Client: The site on the gammaproteobacterial molecular chaperone DnaJ mixes greasy side chains with charged ones and backbone groups that need hydrogen bonds. How can a 70-residue minibinder compensate for displacing their water?

The target sequence: MKIISLGFLSALIAFPSFSSESSSIGYKTVDLALQALKNKAGTKLSVQGGWTIIEDQEDSNLVLWSFTPESHSAHPAAIKRKVLEKNQAIYIQMSALCQAKKTDCDKLMEEFEQLNKNIMKGSG

The starting binder: DEFRYVSASAARDGDGFSYRFEERVQVRLDRYPRAERARIPREVRREVFRRLVEATRSPELRRRFGGAAQ

Consultant: We can compare each mutant with the current lead, initially that starting binder. The structures and binding effects, however plausible, are predictions rather than measurements. Replaced residues are always the binder's, and the partners they contact are the target's.

Client: Asp1→Glu alters a loop residue with no stable partner. What is the predicted effect on binding?

Consultant: None. Glutamate finds no lasting partner either, so the starting binder stays.

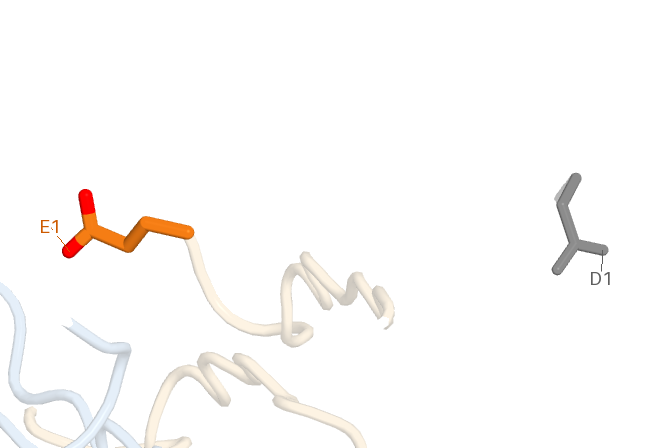
Asp1→Glu, with the old binder overlaid on the new pose, has the old side chain in gray and the new in orange; target residues, blue in close-ups, are too distant to appear. The close-ups each come from a single predicted structure, whose polar contacts are dashed; the discussion ignores those that don't recur across predictions.

Client: Pro41, in the first helix, rests against target Glu85. Would Pro41→Ser make predicted binding worse or better?

Consultant: Far better, and this becomes the current lead. Serine hydrogen-bonds to Glu85, while binder Leu29 gains contact with Glu85 and a backbone hydrogen bond to Gln88. A hydroxyl probably suits the carboxylate better than proline's ring, and may help the binder's loop settle.

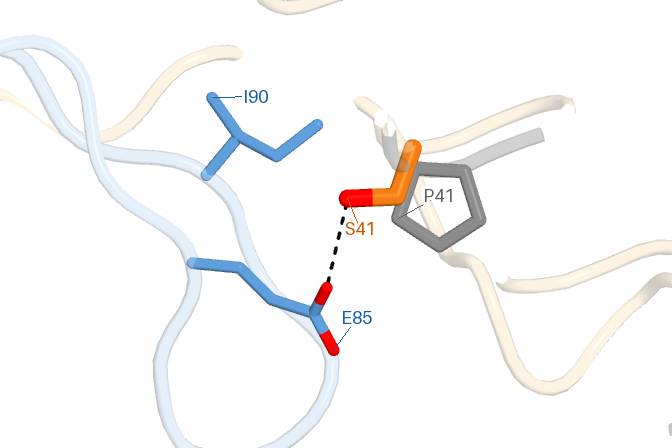
Pro41→Ser is shown with target Glu85 and Ile90.

Client: Glu22, in the second strand, forms a salt bridge with Lys86, touches Tyr91 and hydrogen-bonds to Gln93; loop residue Gln26 grazes Gly124. Is Glu22→Gln with Gln26→Arg expected to outperform the current lead?

Consultant: No, it performs on par and is set aside. Gln22 keeps only Tyr91, and Arg26 remains peripheral. The salt bridge seems dispensable, perhaps because water competes for those charges.

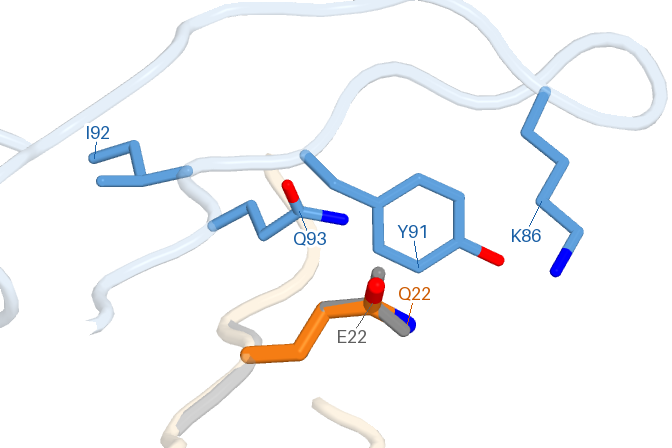
Glu22→Gln is shown with target Lys86, Tyr91 and Gln93.

Client: Phe17, on the same strand, pairs its backbone with Cys98 and leans on Lys102. Is Phe17→Asp worth pursuing?

Consultant: No, it is predicted to bind worse. The backbone pairing survives, but the Lys102 contact goes, as does binder Tyr19's packing against Ala96. Lysine's hydrocarbon stem apparently gains more from a ring than its charge does from a short acid.

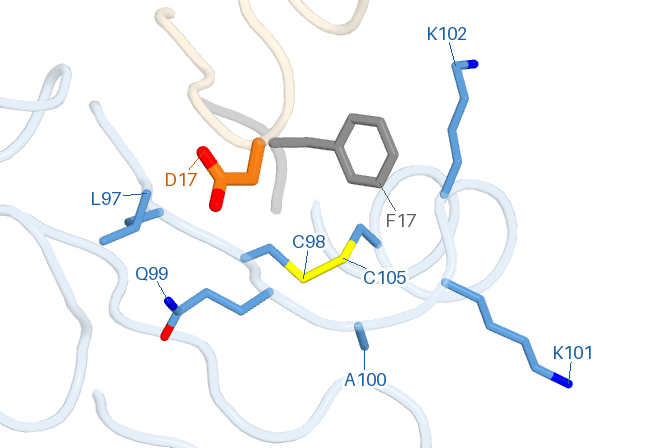
Phe17→Asp is shown with target Cys98, Lys102 and Cys105.

Client: Thr56, in the first helix, hydrogen-bonds to Arg81. How would you characterise Thr56→His?

Consultant: Essentially unchanged predicted binding, so threonine stays. Histidine meets Gln48, Trp51 and Ile53 and hydrogen-bonds to Ser66, but gives up Arg81. The gains and loss may cancel.

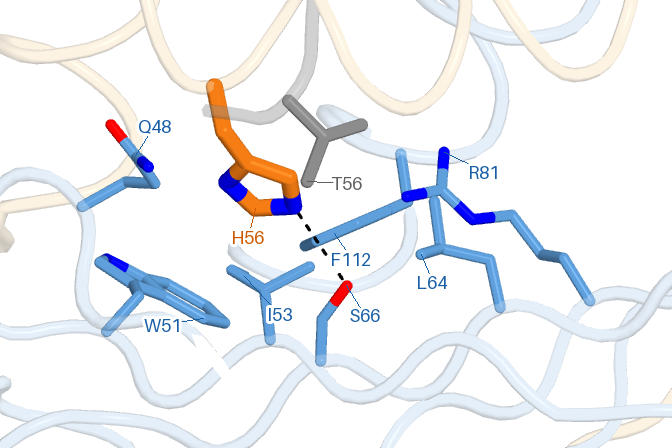
Thr56→His is shown with target Gln48, Trp51, Ile53, Ser66 and Arg81.

Client: Nearby, binder Val53 touches Glu55 and Leu64. Could you tell me whether Val53→Glu with Thr56→Met improves affinity?

Consultant: Computed affinity holds steady, and neither is kept. Met56 trades Arg81 for Trp51, Ile53 and Phe112. Glu53 retains Leu64 but brings its negative charge near Glu55, so repulsion may offset the added packing.

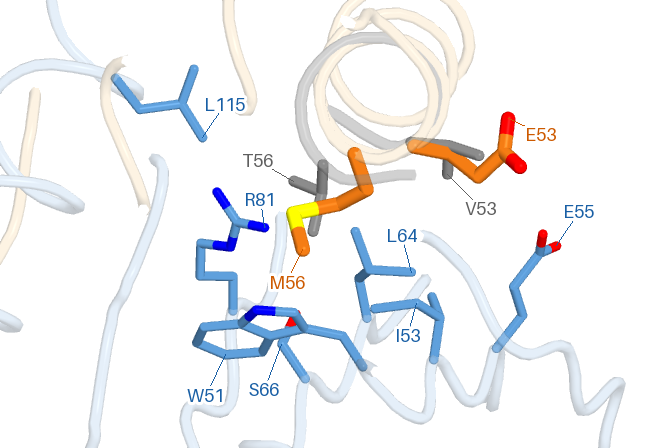
Thr56→Met and Val53→Glu are shown with target Trp51, Ile53, Glu55 and Leu64.

Client: Tyr5, in the first strand, has no regular partner. Glu23, in the second, pairs with Ile92's backbone and touches Lys117 and Met120. What is predicted for Tyr5→Leu with Glu23→Phe?

Consultant: Improvement. Both enter the current lead. Phe23 keeps the backbone pairing and lies against Ile92, Met94, Glu113 and Asn116, while binder Phe3 gains Ile92, Asn116 and Lys117. Leu5 only skims Glu113. A ring plausibly covers this partly greasy patch better than a carboxylate, though neither replacement appears alone.

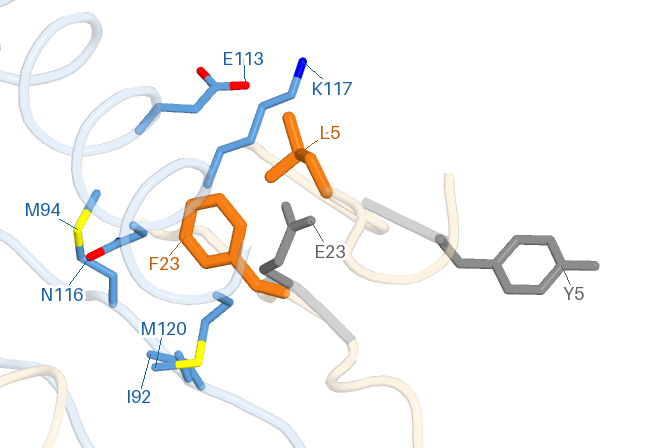
Glu23→Phe and Tyr5→Leu are shown with target Ile92, Met94, Glu113 and Asn116.

Client: In the binder's loops, Glu2 lacks a lasting contact and Asp30 brushes Gln88. Would Glu2→Gln with Asp30→Ser bind worse or better?

Consultant: Neither, by prediction, so the current lead stands. Gln2 remains free and Ser30 still only brushes Gln88, suggesting these charges matter little.

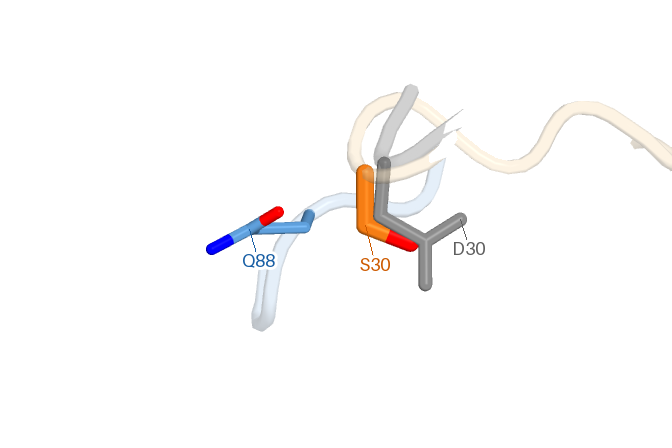
Asp30→Ser is shown with target Gln88.

Client: On the strands, Asp13 touches Leu97, while Phe21 pairs with Met94's backbone and contacts Met94 and Met109. Is it fair to say Asp13→Asn with Phe21→Tyr outperforms the current lead?

Consultant: No, modelled binding is comparable, and neither is retained. Asn13 shifts to Ser23 and the backbone of Ser22. Tyr21 reproduces phenylalanine's contacts, so its hydroxyl seems to add little.

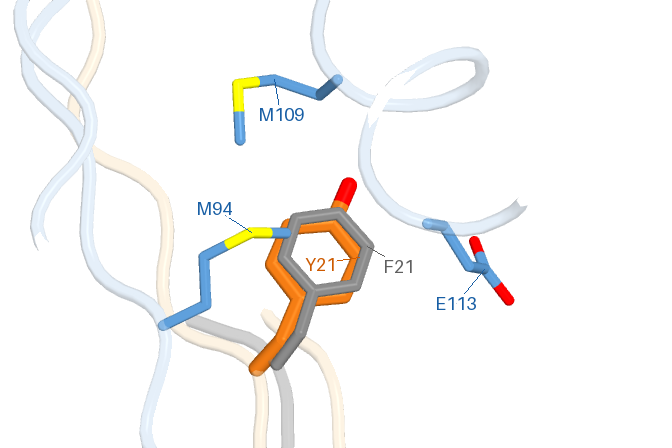
Phe21→Tyr is shown with target Met94, Met109 and Glu113.

Client: Phe65, in the second helix, has no consistent contact. Is Phe65→Val worth pursuing?

Consultant: Not on this result: predicted binding is about the same, and the current lead stays. Valine reaches Trp51, but that contact alone appears insufficient.

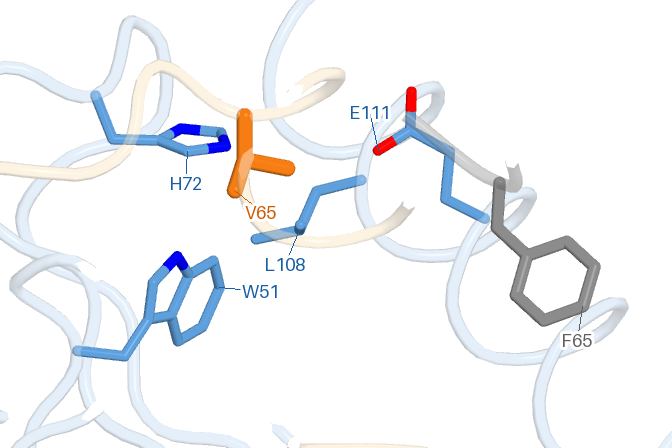
Phe65→Val, with the old binder overlaid on the new pose, is shown with target Trp51, His72, Leu108 and Glu111.

Client: Loop residue Phe3 touches Ile92, Asn116, Lys117 and Met120. Strand residue Tyr19 contacts Ala96, Cys105 and Met109 and hydrogen-bonds to Ser24, Ala96 and Asp106. Helical Arg51 meets Ile119 and Met120. How would you characterise Phe3→Leu, Tyr19→Leu and Arg51→Ile together?

Consultant: Impaired binding is predicted, so all are dropped. Leu3 loses Lys117, Leu19 keeps only Ala96 and Met109, and Ile51 loses Met120, as do binder Val48 and Leu52. Shorter side chains probably cover the target less fully, but no single replacement can be blamed.

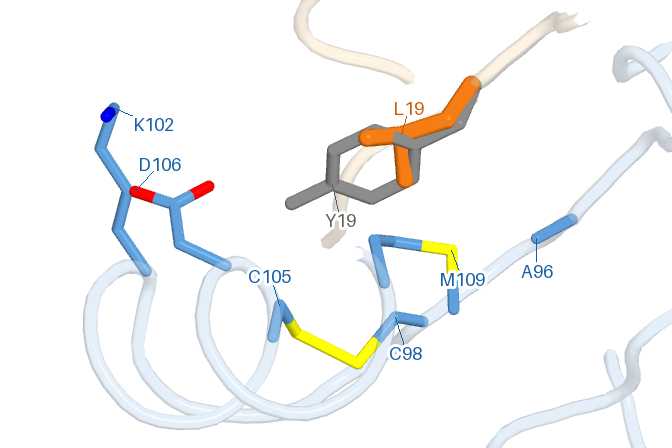
Tyr19→Leu is shown with target Ala96, Cys105, Asp106 and Met109.

Client: Arg45, in the first helix, lies along Val83, Leu84 and Ile90; loop residue Gly67 has no settled partner. Does Arg45→Leu with Gly67→Ala improve affinity?

Consultant: No, expected affinity is steady, and neither carries forward. Leu45 keeps the same partners, suggesting arginine serves here through its hydrocarbon stem. Ala67 touches Trp51 and makes a backbone hydrogen bond to it, while binder Leu29 loses its bond to Gln88.

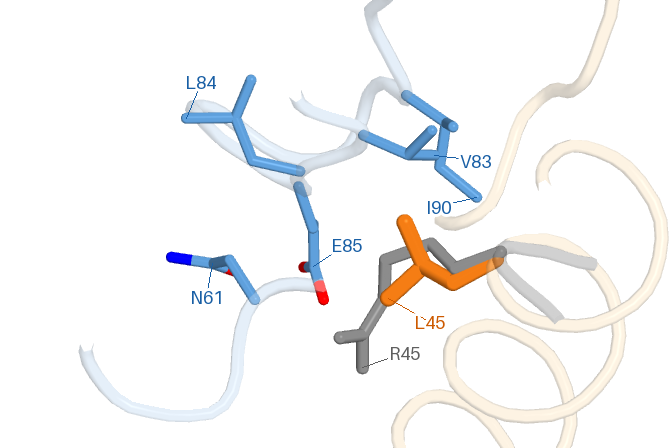
Arg45→Leu is shown with target Val83, Leu84 and Ile90.

Client: Binder Glu22 still engages Lys86, Tyr91 and Gln93. What is the predicted consequence of Glu22→Leu?

Consultant: None. Glutamate stays. Leucine rests on Tyr91 and Gln93 without the salt bridge or hydrogen bond. As with glutamine, preserving contact with Tyr91 may be enough.

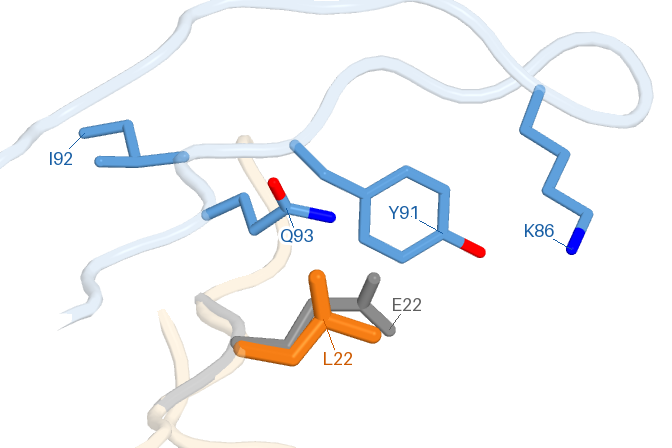
Glu22→Leu is shown with target Lys86, Tyr91 and Gln93.

Client: In the current lead, Thr56 sits against Ile53. Would Thr56→Leu be worse or better?

Consultant: Neither, in computed binding, so it is not adopted. Leucine also touches Ile53. Taken with histidine and methionine, it suggests a tolerant position.

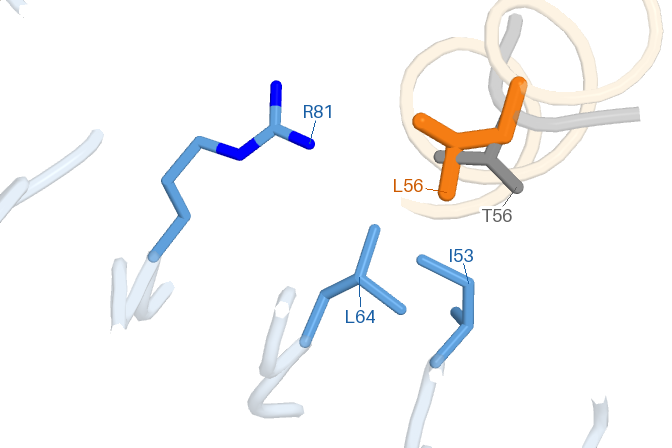
Thr56→Leu is shown with target Ile53, Leu64 and Arg81.

Client: Tyr19 hydrogen-bonds to Asp106, loop residue Arg28 grazes Gln88, and Arg51 meets Ile119 and Met120. Does combining Tyr19→Phe, Arg28→Lys and Arg51→Lys outperform the current lead?

Consultant: No, predicted performance is level, and none is kept. Phe19 loses the Asp106 bond but retains Ala96, Cys105 and Met109. Lys28 stays marginal, and Lys51 switches to a hydrogen bond with Ser123. Beside the mutant containing Leu19, this suggests the ring matters more than its hydroxyl.

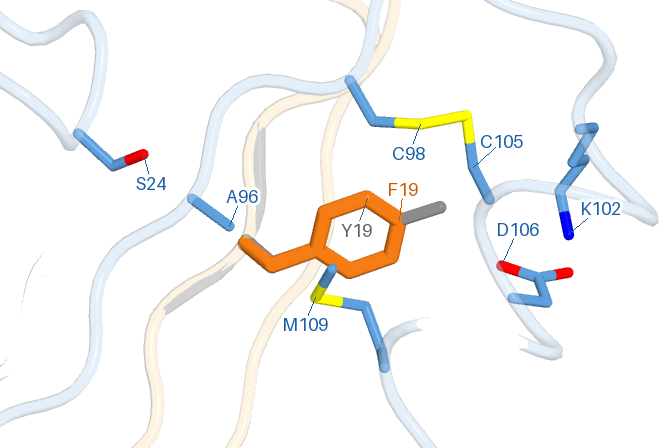
Tyr19→Phe is shown with target Ala96, Cys105, Asp106 and Met109.

Client: Gln26 now touches Gly124, while Leu61 and Phe65, in the second helix, lack stable partners. Is Gln26→Pro with Leu61→Phe and Phe65→Val worth pursuing?

Consultant: Yes, it is predicted to bind better and becomes the current lead. Phe61 nestles against Trp51, Phe112 and Leu115. Val65 contacts Trp51, Leu108, Glu111 and Phe112, with backbone hydrogen bonds to Trp51 and His72. Pro26 scarcely reaches Met120, and binder Glu60 gains a hydrogen bond to Asn118. Moving the ring along the helix may seat it better on this hydrophobic patch. Since Phe65→Val alone is neutral, the gain seems to need at least one of its companions.

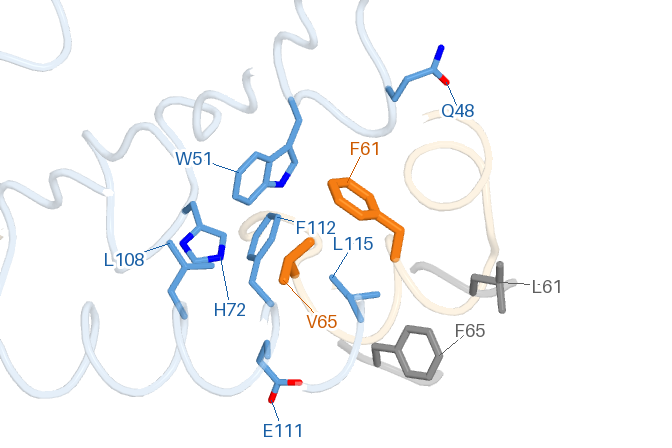
Phe65→Val and Leu61→Phe, with the old binder overlaid on the new pose, are shown with target Trp51, Leu108, Phe112 and Leu115.

Client: Strand residues Asp13 and Arg24 touch Leu97 and Tyr91 respectively, and helical Arg46 skims Leu62. How would you characterise Asp13→Pro, Arg24→Tyr and Arg46→Lys together?

Consultant: Modelled binding is impaired, so the current lead stands. Pro13 loses Leu97, Tyr24 adds Ala89, and Lys46 remains marginal. Binder Val27 loses Ile90, and binder Leu29 its backbone bond to Gln88. Proline may distort the strand, or tyrosine may displace the adjoining loop; their effects cannot be separated.

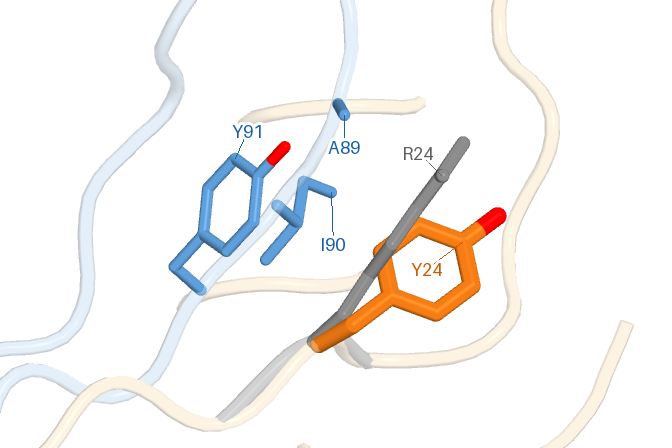
Arg24→Tyr is shown with target Ala89, Ile90 and Tyr91.

Client: Phe49, in the first helix, covers Glu55, Leu62, Val63, Leu64 and Val83. Could you tell me whether Phe49→Met improves affinity?

Consultant: No, predicted affinity is steady, and phenylalanine stays. Methionine keeps Leu62, Val63 and Leu64, which may be the part of this patch that matters.

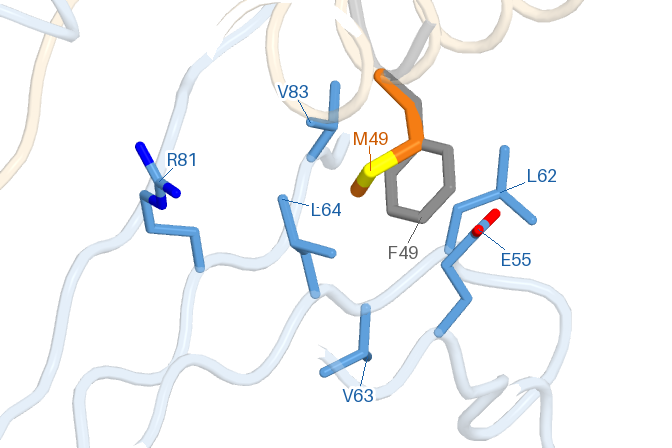
Phe49→Met is shown with target Glu55, Leu62, Val63, Leu64 and Val83.

Client: Which design ranks highest overall?

Consultant: The one carrying Tyr5→Leu, Glu23→Phe, Gln26→Pro, Pro41→Ser, Leu61→Phe and Phe65→Val. It is predicted to bind far better than the start, with a confidently modelled interface.

Its sequence: DEFRLVSASAARDGDGFSYRFEFRVPVRLDRYPRAERARISREVRREVFRRLVEATRSPEFRRRVGGAAQ

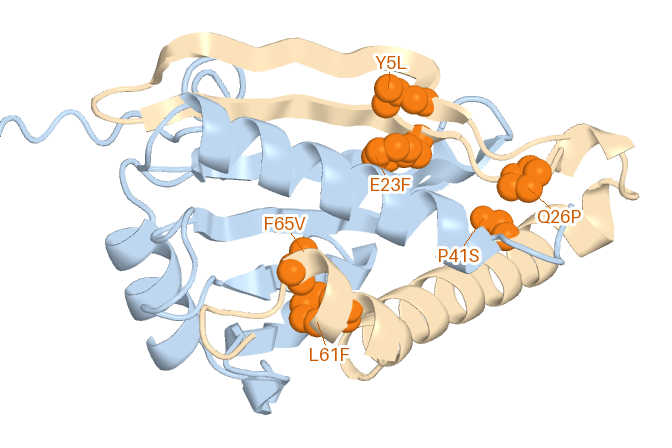
The whole final complex has the target in pale blue and the binder in pale orange, with side chains that differ from the start as orange spheres.

Client: What does this target want from a binder?

Consultant: The predictions favor backbone pairing from binder positions 17, 19, 21, 23 and 25 to the target strand running from Cys98 back to Ile90, with aromatic rings at 17, 19, 21 and 23. In the first helix, they favor serine at 41, hydrogen-bonding to target Glu85, and hydrocarbon surface at 45, 48, 49 and 52. In the second, they favor phenylalanine at 61 with valine at 65, against target Trp51 and Phe112. Support for the side chains at 19, 23, 61 and 65 comes from combined replacements.

They argue against aspartate at binder position 17, shrinking 3, 19 and 51 together, and combining Pro13, Tyr24 and Lys46. They show little return from changing peripheral loop charges or adding bulk at 56.